Client: The target is the four helix bundle protein from Parcubacteria group, and the binder is a 78-residue minibinder.
Target sequence: MYKFQPKKPIRSFRDLEVYQKTLECAVIFSTDIKPQLAKLNYDLLEGMTNCALSLPLYIAESHGMRFSDFKLAVATLEKAMQGCNKMVVYLEQSAGIYAGKIPTDMLLDISRRYMDVRGKMWRLEKSWQKFRQADQNLARLKK
Starting binder sequence: MPSEKAKKVAEKIKKYVEDTFGEDLDEKEMKDLAKQIEEAEGLDELADVLAIYLEKYAQGFLTKEKLRIILREKLSKI

In silico complex, binder last:
């Protein structure tokens, strides 16, 4: 008998693709982008740095409170989505302001990664809503 | 080789998994799923197998037993 083979299970926030991708982007930003923008004196660099570093933290917090405070968990995940939008703006500003002084292809690549992971955060939120709705519907059937 | 009926049921399950769990089943998983559907001895067995698999992606929101009930109902409508 053939066995249905599962993908890698989600056992903690560390297994979430949105965590892994935002962490990866935060590392690339901190090692390859931030030092160059610091040399160029980008005015919003402090805010950009706080934004990039906060996203994996928001994911971990959101996942951790999904049962204890679902409304806040969703709000925290949506804050991460807003942070992805902010990172896109920071990267596009940097590409425009410092054209010829910083690798524009690198900035736009990271911007595309933030847009992609934002979409995955949206799918994650929708899955959580559907899981809770399914659980609630099941409780009504058992009455 | 899975029948066309089993392949069509697998496609409906694929859509449910994508819509509800946000997970995409790859070509290997679809083949394995179709074979499991063909070989299952009734809807209860198929629901049990799927519930074990999908519980791992439910992030604690739905237990295996709850998934089995939900999947049994969805499979009965296919």
């Amino acid at each position: 008998m053939y066995k249905f083979q599962p993908k890698k299970p989600i056992r903690s926030f560390r297994d979430l693709e949105v965590y892994q991708k935002t962490l990866e982007c935060a590392v690339i930003f901190s090692t390859d982008i931030k030092p160059q923008l610091a040399k160029l004196n980008y005015d919003l660099l402090e805010g950009m740095t706080n934004c990039a570093l906060s996203l994996p933290l928001y994911i971990a917090e959101s996942h951790g409170m999904r049962f204890s405070d679902f409304k806040l968990a969703v709000a925290t995940l949506e804050k991460a989505m807003q942070g992805c939008n902010k990172m896109v703006v920071y990267l596009e500003q940097s590409a425009g302001i410092y054209a010829g002084k910083i690798p524009t292809d690198m900035l736009l690549d990271i911007s595309r990664r933030y847009m992609d992971v934002r979409g995955k955060m949206w799918r994650l939120e929708k899955s959580w809503q559907k899981f809770r709705q399914a659980d609630q519907n099941l409780a009504r059937l058992k009455k | 080789m899975p029948s066309e009926k089993a392949k069509k049921v697998a496609e409906k399950i694929k859509k449910y998994v994508e819509d509800t769990f946000g997970e995409d089943l790859d070509e290997k998983e679809m083949k394995d799923l179709a074979k499991q559907i063909e070989e299952a001895e009734g809807l209860d067995e198929l629901a049990d197998v799927l519930a074990i698999y999908l519980e791992k992606y439910a992030q604690g929101f739905l237990t295996k037993e709850k998934l089995r009930i939900i999947l049994r109902e969805k499979l009965s409508k296919i």
No laboratory has tested any of this: structures are computed, and each effect is called from how a structure prediction model scores the interface.
The first candidate carries Y53W, in the binder's helix 3. How does it compare with the starting design?

Consultant: Y53W is predicted to diminish binding, so the starting design remains the current lead. There, the binder's Tyr53 lies against the target's Phe4, Gln5 and Pro6. With Trp53 the model settles on no dependable arrangement, so there are no new contacts to read. Tryptophan's extra bulk may be hard to fit here, though that is only an inference.

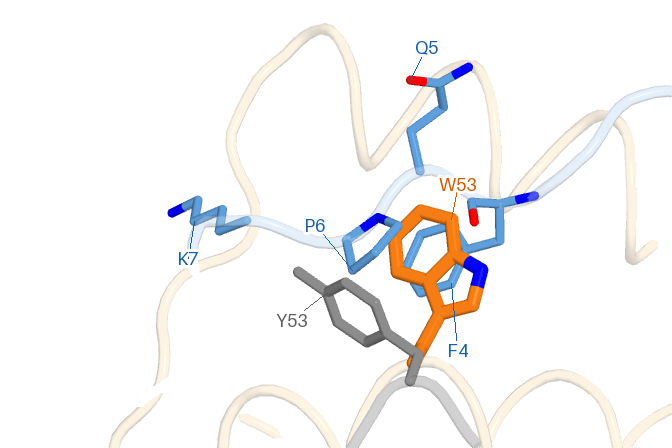
Y53W in the binder, with the old side chain gray, the new one orange and the target's Phe4, Gln5, Pro6 and Lys7 blue. Here and below, any dashes link polar atoms that lie close in one sampled model; some don't hold up in repeat predictions, and the text doesn't count them.

Client: Next is V49A, also in helix 3. What does this substitution do to the starting design?

Consultant: V49A is predicted to be beneficial, and it becomes the current lead. Val49 only grazes the target's Phe4, and Ala49 makes no steady contact at all. The changes are nearby: the binder's Leu25 now touches Phe4 and its Gln36 side chain hydrogen-bonds to the backbone of the target's Tyr2, while Leu50 lets go of Phe4. The smaller side chain may help indirectly, by letting its neighbours settle differently.

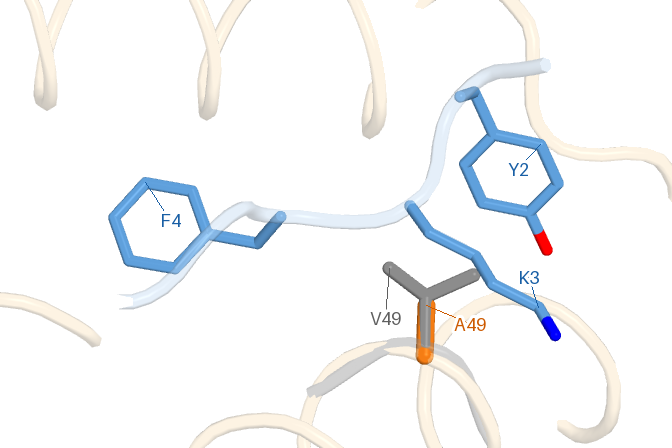
V49A in the binder, shown near the target's Tyr2, Lys3 and Phe4.

Client: On that lead, take E23V, in the loop after helix 1.

Consultant: Predicted binding is weaker, and the V49A design stays in front. Glu23 has only a light contact with the target's Ile10. Val23 instead rests on the target's Phe131, and the whole pose shifts. The binder's Tyr57 and Ala58 also reach Phe131, but Thr20 loses both its backbone hydrogen bond to the target's Ser127 and its contact with Phe131. A greasy side chain finding a greasy partner apparently doesn't repay that rearrangement.

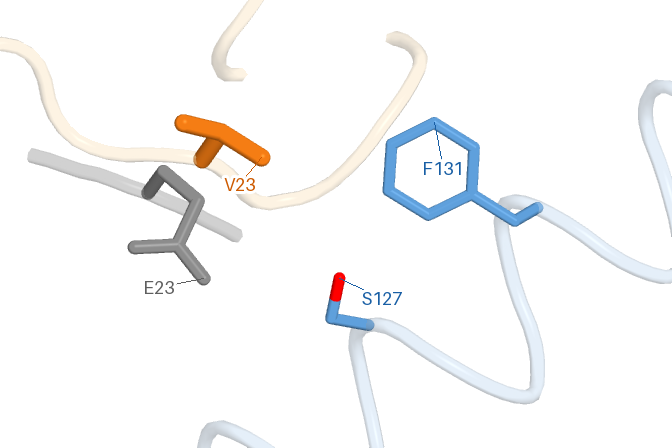
E23V in the binder, shown with the target's Ser127 and Phe131.

Client: What about Y53W again, this time on the lead that carries Ala49?

Consultant: Here it is predicted to be neutral, so the lead doesn't change. Trp53 now has a defined place against the target's Phe4 and Pro6, though it gives up Gln5. Around it, the binder's Asp32 gains Phe4 while Leu25 and Glu29 lose it. One aromatic ring replaces another, which may be why little changes overall.

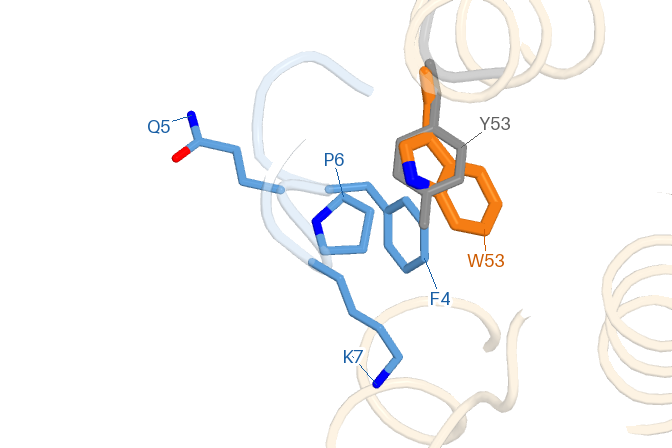
Y53W in the binder carrying Ala49, with the target's Phe4, Gln5, Pro6 and Lys7.

Client: And D48E, in the same helix?

Consultant: The modelled interface holds level, and the lead is kept. Neither Asp48 nor Glu48 has a steady contact with the target. The charge is the same and the side chain only slightly longer, so a flat result is unsurprising.

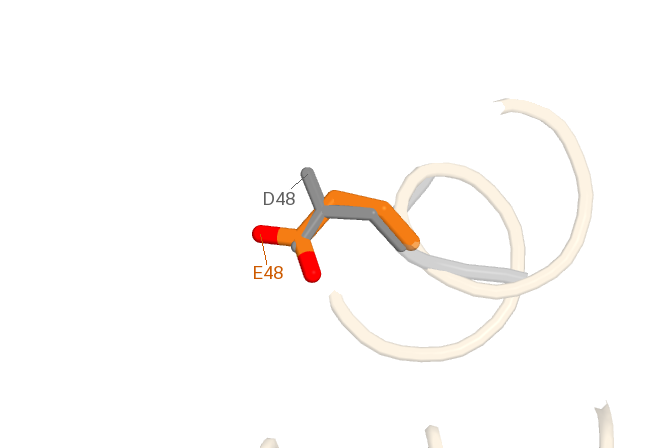
D48E in the binder, where no target residue is close enough to be drawn.

Client: The next candidate pairs K56A, in helix 3, with Q59Y, in the loop that follows. How does the pair do?

Consultant: Together they are predicted to be deleterious, and the lead stands. Ala56 keeps everything Lys56 has: contact with the target's Pro6 and Pro9, and a backbone-to-backbone hydrogen bond with Ile10. Tyr59 spreads over the target's Ile10, Leu16, Leu124 and Trp128, but the hydrogen bond from Gln59 to Trp128 is gone. So is the salt bridge between the binder's Asp24 and the target's Arg123. Wider contact may not make up for lost polar ones, but the pair alone can't say which substitution is responsible.

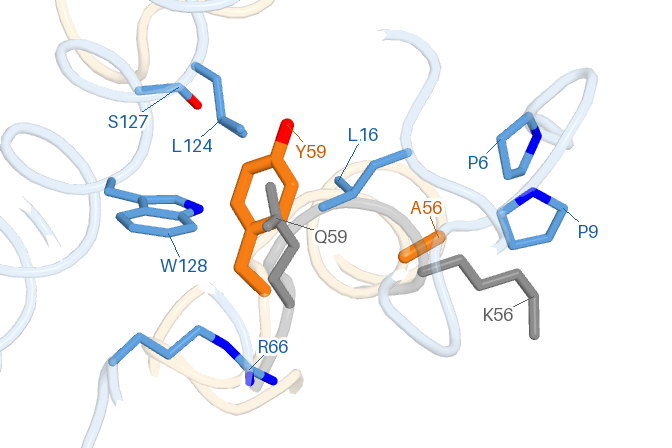
Q59Y and K56A in the binder, with the target's Pro6, Pro9, Leu16, Arg66, Leu124, Ser127 and Trp128.

Client: Another pair: Q36I in helix 2 and K56I in helix 3.

Consultant: This pair is predicted to diminish binding by a large margin, so the lead remains. Gln36's side chain hydrogen-bonds to the backbone of the target's Tyr2 and Lys3, and Lys56 sits by Pro6 and Pro9. The model gives no trustworthy placement for the double variant. Isoleucine can't make Gln36's hydrogen bonds, which may contribute, but the two effects can't be separated.

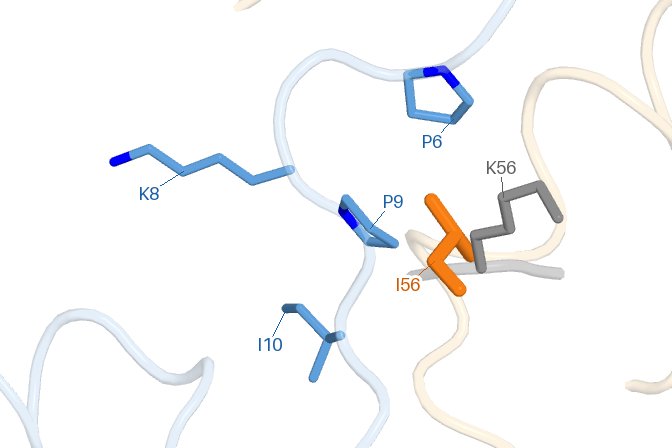
K56I in the binder, with the target's Pro6, Lys8, Pro9 and Ile10.

Client: Then T20Y, in helix 1, together with Q59N.

Consultant: The modelled interface deteriorates sharply, and the lead is unchanged. Thr20 lies against the target's Lys130 and Phe131, with its backbone bonded to Ser127. Gln59 touches Ile10 and hydrogen-bonds to Trp128. Neither replacement is placed reliably. Tyrosine is much bulkier than threonine and asparagine is shorter than glutamine; either could be at fault, or both.

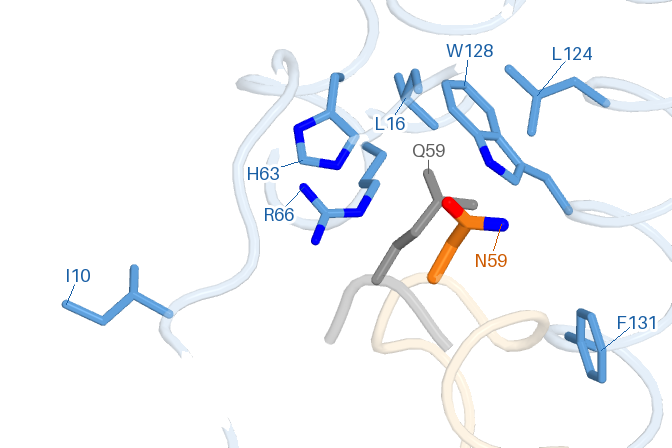
Q59N in the binder, with the target's Ile10, Leu16, His63, Arg66, Leu124, Trp128 and Phe131.

Client: How does K56A fare without a partner?

Consultant: Alone, it is predicted to be neutral, and the lead stays put. Ala56 again holds Pro6, Pro9 and the backbone bond to Ile10, so this position seems not to need lysine's charge. Elsewhere there is a trade: the binder's Thr20 loses Ser127 and Phe131 and Asp24 loses its salt bridge with Arg123, while Phe21 reaches Ala134, Glu23 bonds to Ser127 and Asp32 touches Phe4.

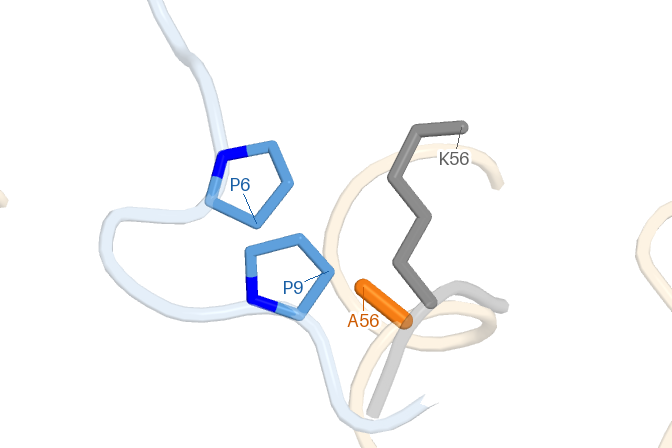
K56A in the binder, with the target's Pro6 and Pro9.

Client: What follows from E29I, in helix 2?

Consultant: A large predicted loss of binding, so the lead is retained. Glu29 forms a salt bridge with the target's Lys7 and also touches Phe4. With Ile29 the model offers no reliable pose. Isoleucine carries no charge to pair with Lys7, which is a likely part of the problem.

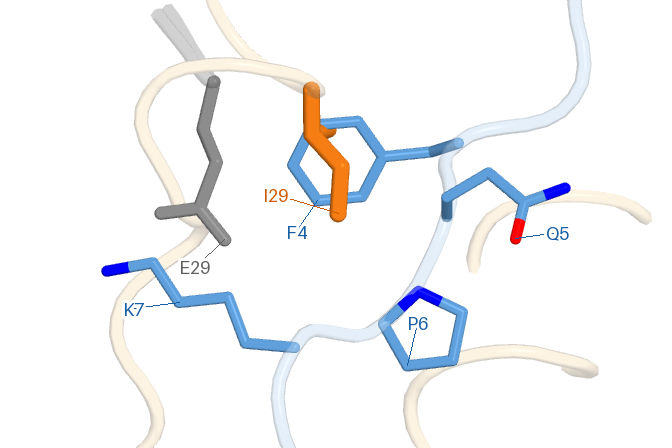
E29I in the binder, laid onto the earlier pose, with the target's Phe4, Gln5, Pro6 and Lys7.

Client: And F61S, in the loop before helix 4?

Consultant: It is predicted to be strongly deleterious, and the lead survives again. Phe61 is surrounded by the target's Arg66, Phe67, Phe70, Trp128, Phe131 and Arg132. Ser61 leaves the model without a dependable pose. Serine is small and polar, so it probably can't fill a pocket lined largely with aromatic rings.

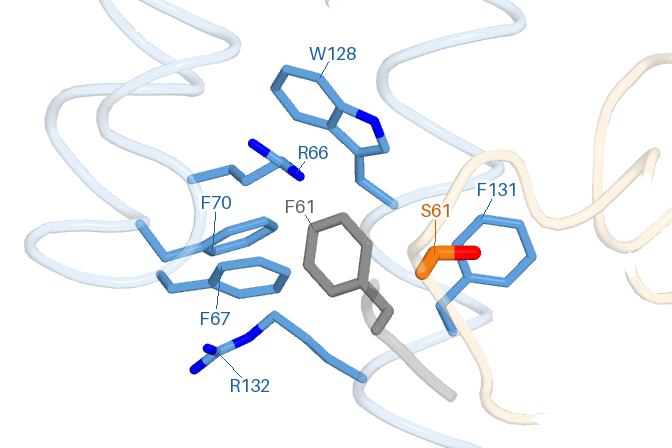
F61S in the binder, laid onto the earlier pose, with the target's Arg66, Phe67, Phe70, Trp128, Phe131 and Arg132.

Client: Now Y53W and K56A are combined on the same lead. What does the model make of them?

Consultant: The pair is predicted to boost binding by a wide margin and becomes the current lead, now carrying Ala49, Trp53 and Ala56. Each substitution is neutral alone on the previous lead, so the gain belongs to the combination. The contacts don't explain it: Trp53 meets Phe4 and Pro6, Ala56 keeps Pro6, Pro9 and Ile10, and the binder's Leu25 and Glu29 even lose Phe4. Perhaps the smaller Ala56 gives the large Trp53 more room, one turn of helix away.

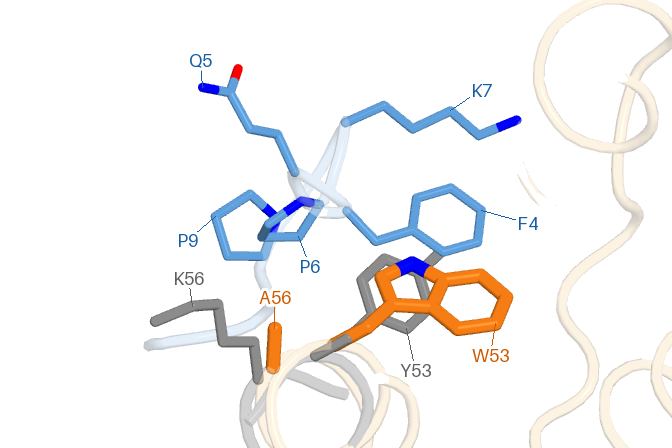
Y53W and K56A in the binder, with the target's Phe4, Gln5, Pro6, Lys7 and Pro9.

Client: On this new lead, consider A58V, at the end of helix 3.

Consultant: Predicted binding is far weaker, and the lead holds. Ala58 just brushes the target's Phe131, and Val58 presses against it more fully. Yet the binder's Thr20 and Phe21 lose their backbone hydrogen bonds to Ser127, and Thr20 also loses Phe131. The added bulk may push helix 1 out of place.

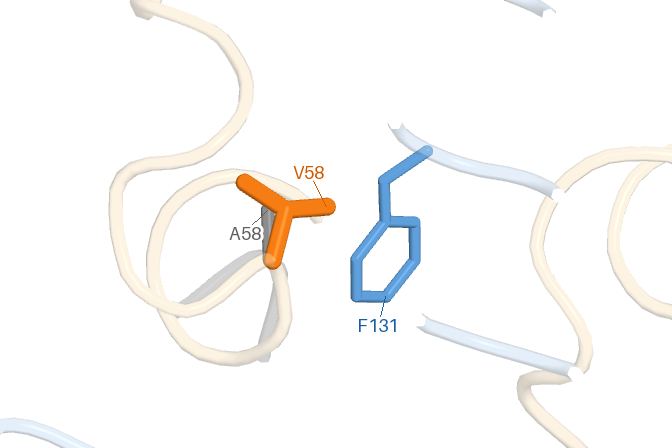
A58V in the binder, with the target's Phe131.

Client: And its neighbour, Y57K?

Consultant: The modelled interface deteriorates, so the lead isn't replaced. Tyr57 lies on the target's Pro6, Lys8 and Ile10, and its side chain hydrogen-bonds to the backbone of Lys7. Lys57 keeps none of this and has only a faint contact with Phe131. A positive charge beside the target's Lys7 and Lys8 is probably unwelcome, and the aromatic ring is lost too.

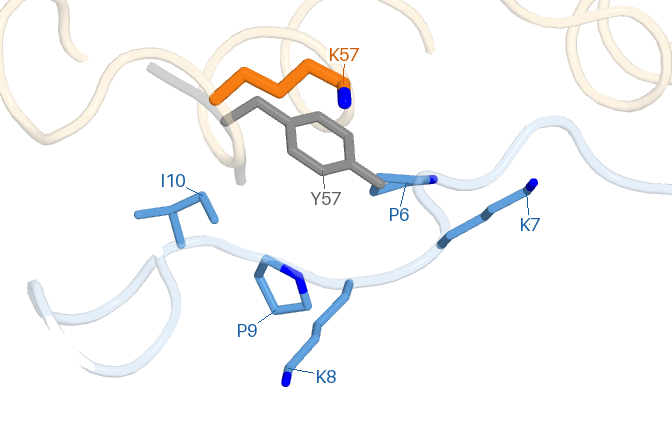
Y57K in the binder, with the target's Pro6, Lys7, Lys8, Pro9 and Ile10.

Client: E23V comes up again, now on the lead with Trp53 and Ala56.

Consultant: This time it is predicted to be neutral, and the lead stays. Glu23 has light contacts with the target's Ile10 and Arg123; Val23 keeps only the one with Arg123. The binder's Phe21 and Gly22 lose backbone bonds to Ser127, yet the prediction hardly moves. The contacts don't show why this background tolerates valine better than the earlier one.

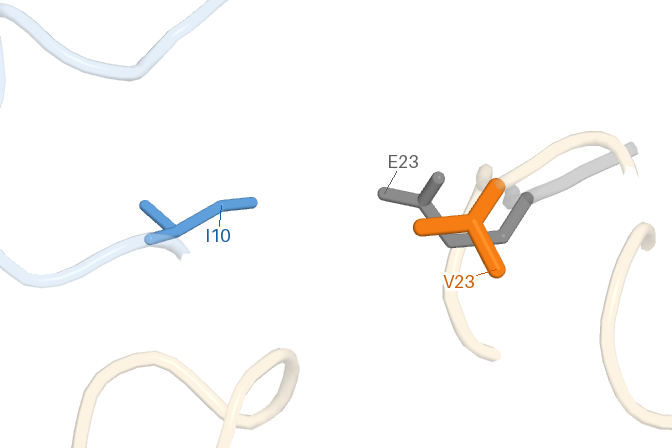
E23V in the binder carrying Trp53 and Ala56, with the target's Ile10.

Client: What does Q59D do?

Consultant: It is predicted to diminish binding, leaving the lead in place. Asp59 gains plenty: a salt bridge with the target's Arg66 and a hydrogen bond to His63, while keeping one to Trp128. It loses Gln59's contact with Ile10, and the binder's Thr20 and Phe21 lose their backbone bonds to Ser127. The new charge pairing apparently doesn't cover those losses.

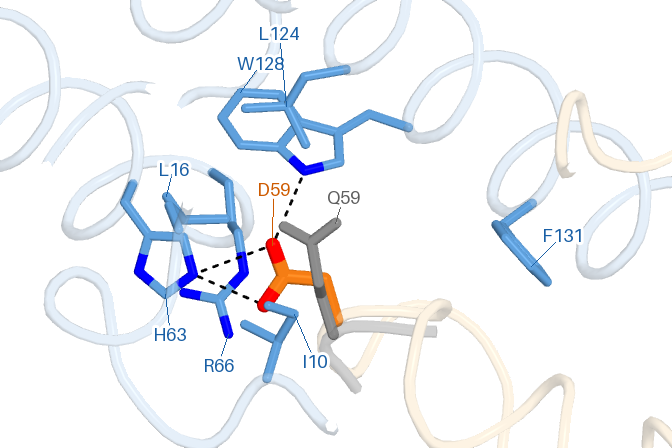
Q59D in the binder, with the target's Ile10, Leu16, His63, Arg66, Leu124, Trp128 and Phe131.

Client: And Q36M, in helix 2?

Consultant: No real change is predicted, and the lead remains. Gln36's hydrogen bond to the backbone of Tyr2 disappears, but Met36 lies against the target's Met1 and Phe4. Greasy contact may stand in for the lost polar one.

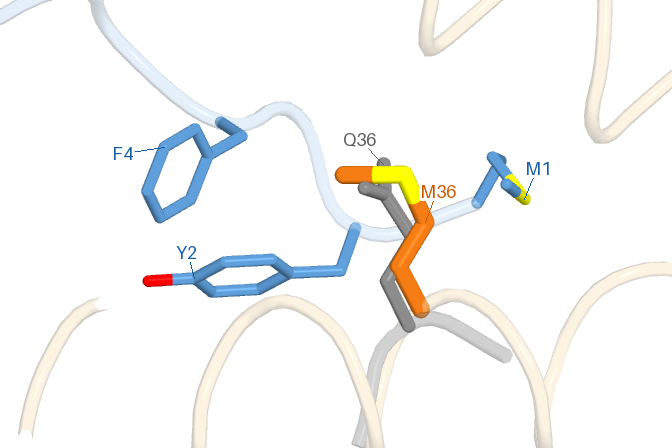
Q36M in the binder, with the target's Met1, Tyr2 and Phe4.

Client: Next is L62M, in the loop before helix 4, with I70K, in that helix.

Consultant: The pair is predicted to be highly deleterious, so the lead is kept. Leu62 rests on the target's Phe131 and Asp135, while Ile70 only skims Ala134. The variant has no dependable pose. Methionine resembles leucine in character, whereas lysine brings a charge to a greasy position, so I70K is the likelier culprit, but nothing isolates it.

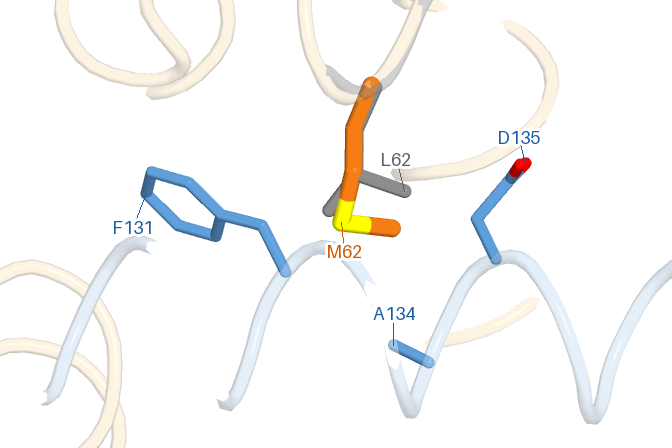
L62M in the binder, with the target's Phe131, Ala134 and Asp135.

Client: Which design finishes best, then?

Consultant: The one carrying V49A, Y53W and K56A, whose predicted binding is far stronger than the starting design's.
Final binder sequence: MPSEKAKKVAEKIKKYVEDTFGEDLDEKEMKDLAKQIEEAEGLDELADALAIWLEAYAQGFLTKEKLRIILREKLSKI

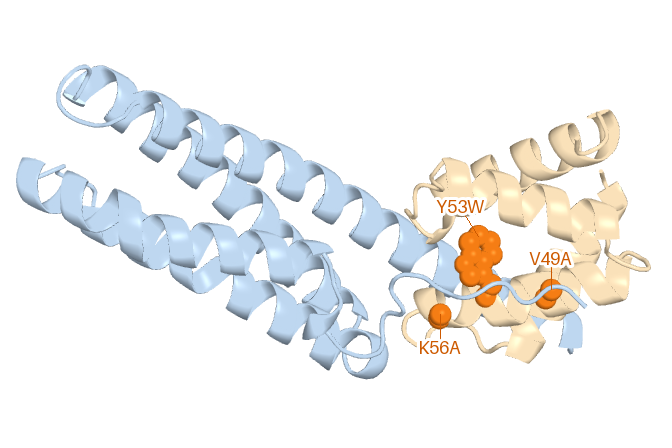
The whole final complex, with the target pale blue, the binder pale orange and the side chains that differ from the start as orange spheres.

Client: What does this target want from a binder?

Consultant: The predictions favor a large aromatic side chain at binder position 61, among the target's Phe67, Phe70, Trp128 and Phe131; serine there is very costly. They favor an acid at 29 to pair with the target's Lys7, and tyrosine rather than lysine at 57, beside Lys7 and Lys8.

Position 59 suits glutamine, which joins Ile10, Arg66 and Trp128. Aspartate is worse there, and tyrosine and asparagine appear only in losing pairs. Position 58 should stay small, since valine costs a lot. Alanine helps at 49, and tryptophan at 53 pays off only alongside alanine at 56.

Some positions are forgiving: 48 accepts glutamate, 36 accepts methionine, and 23 accepts valine in the final background but not in the earlier one. Doubt remains over T20Y, Q36I, K56I, L62M and I70K, which are seen only in poor pairs. Above all, avoid trading away the backbone bonds from helix 1 to Ser127 lightly: they are often missing from weaker candidates, though some neutral ones lose them too.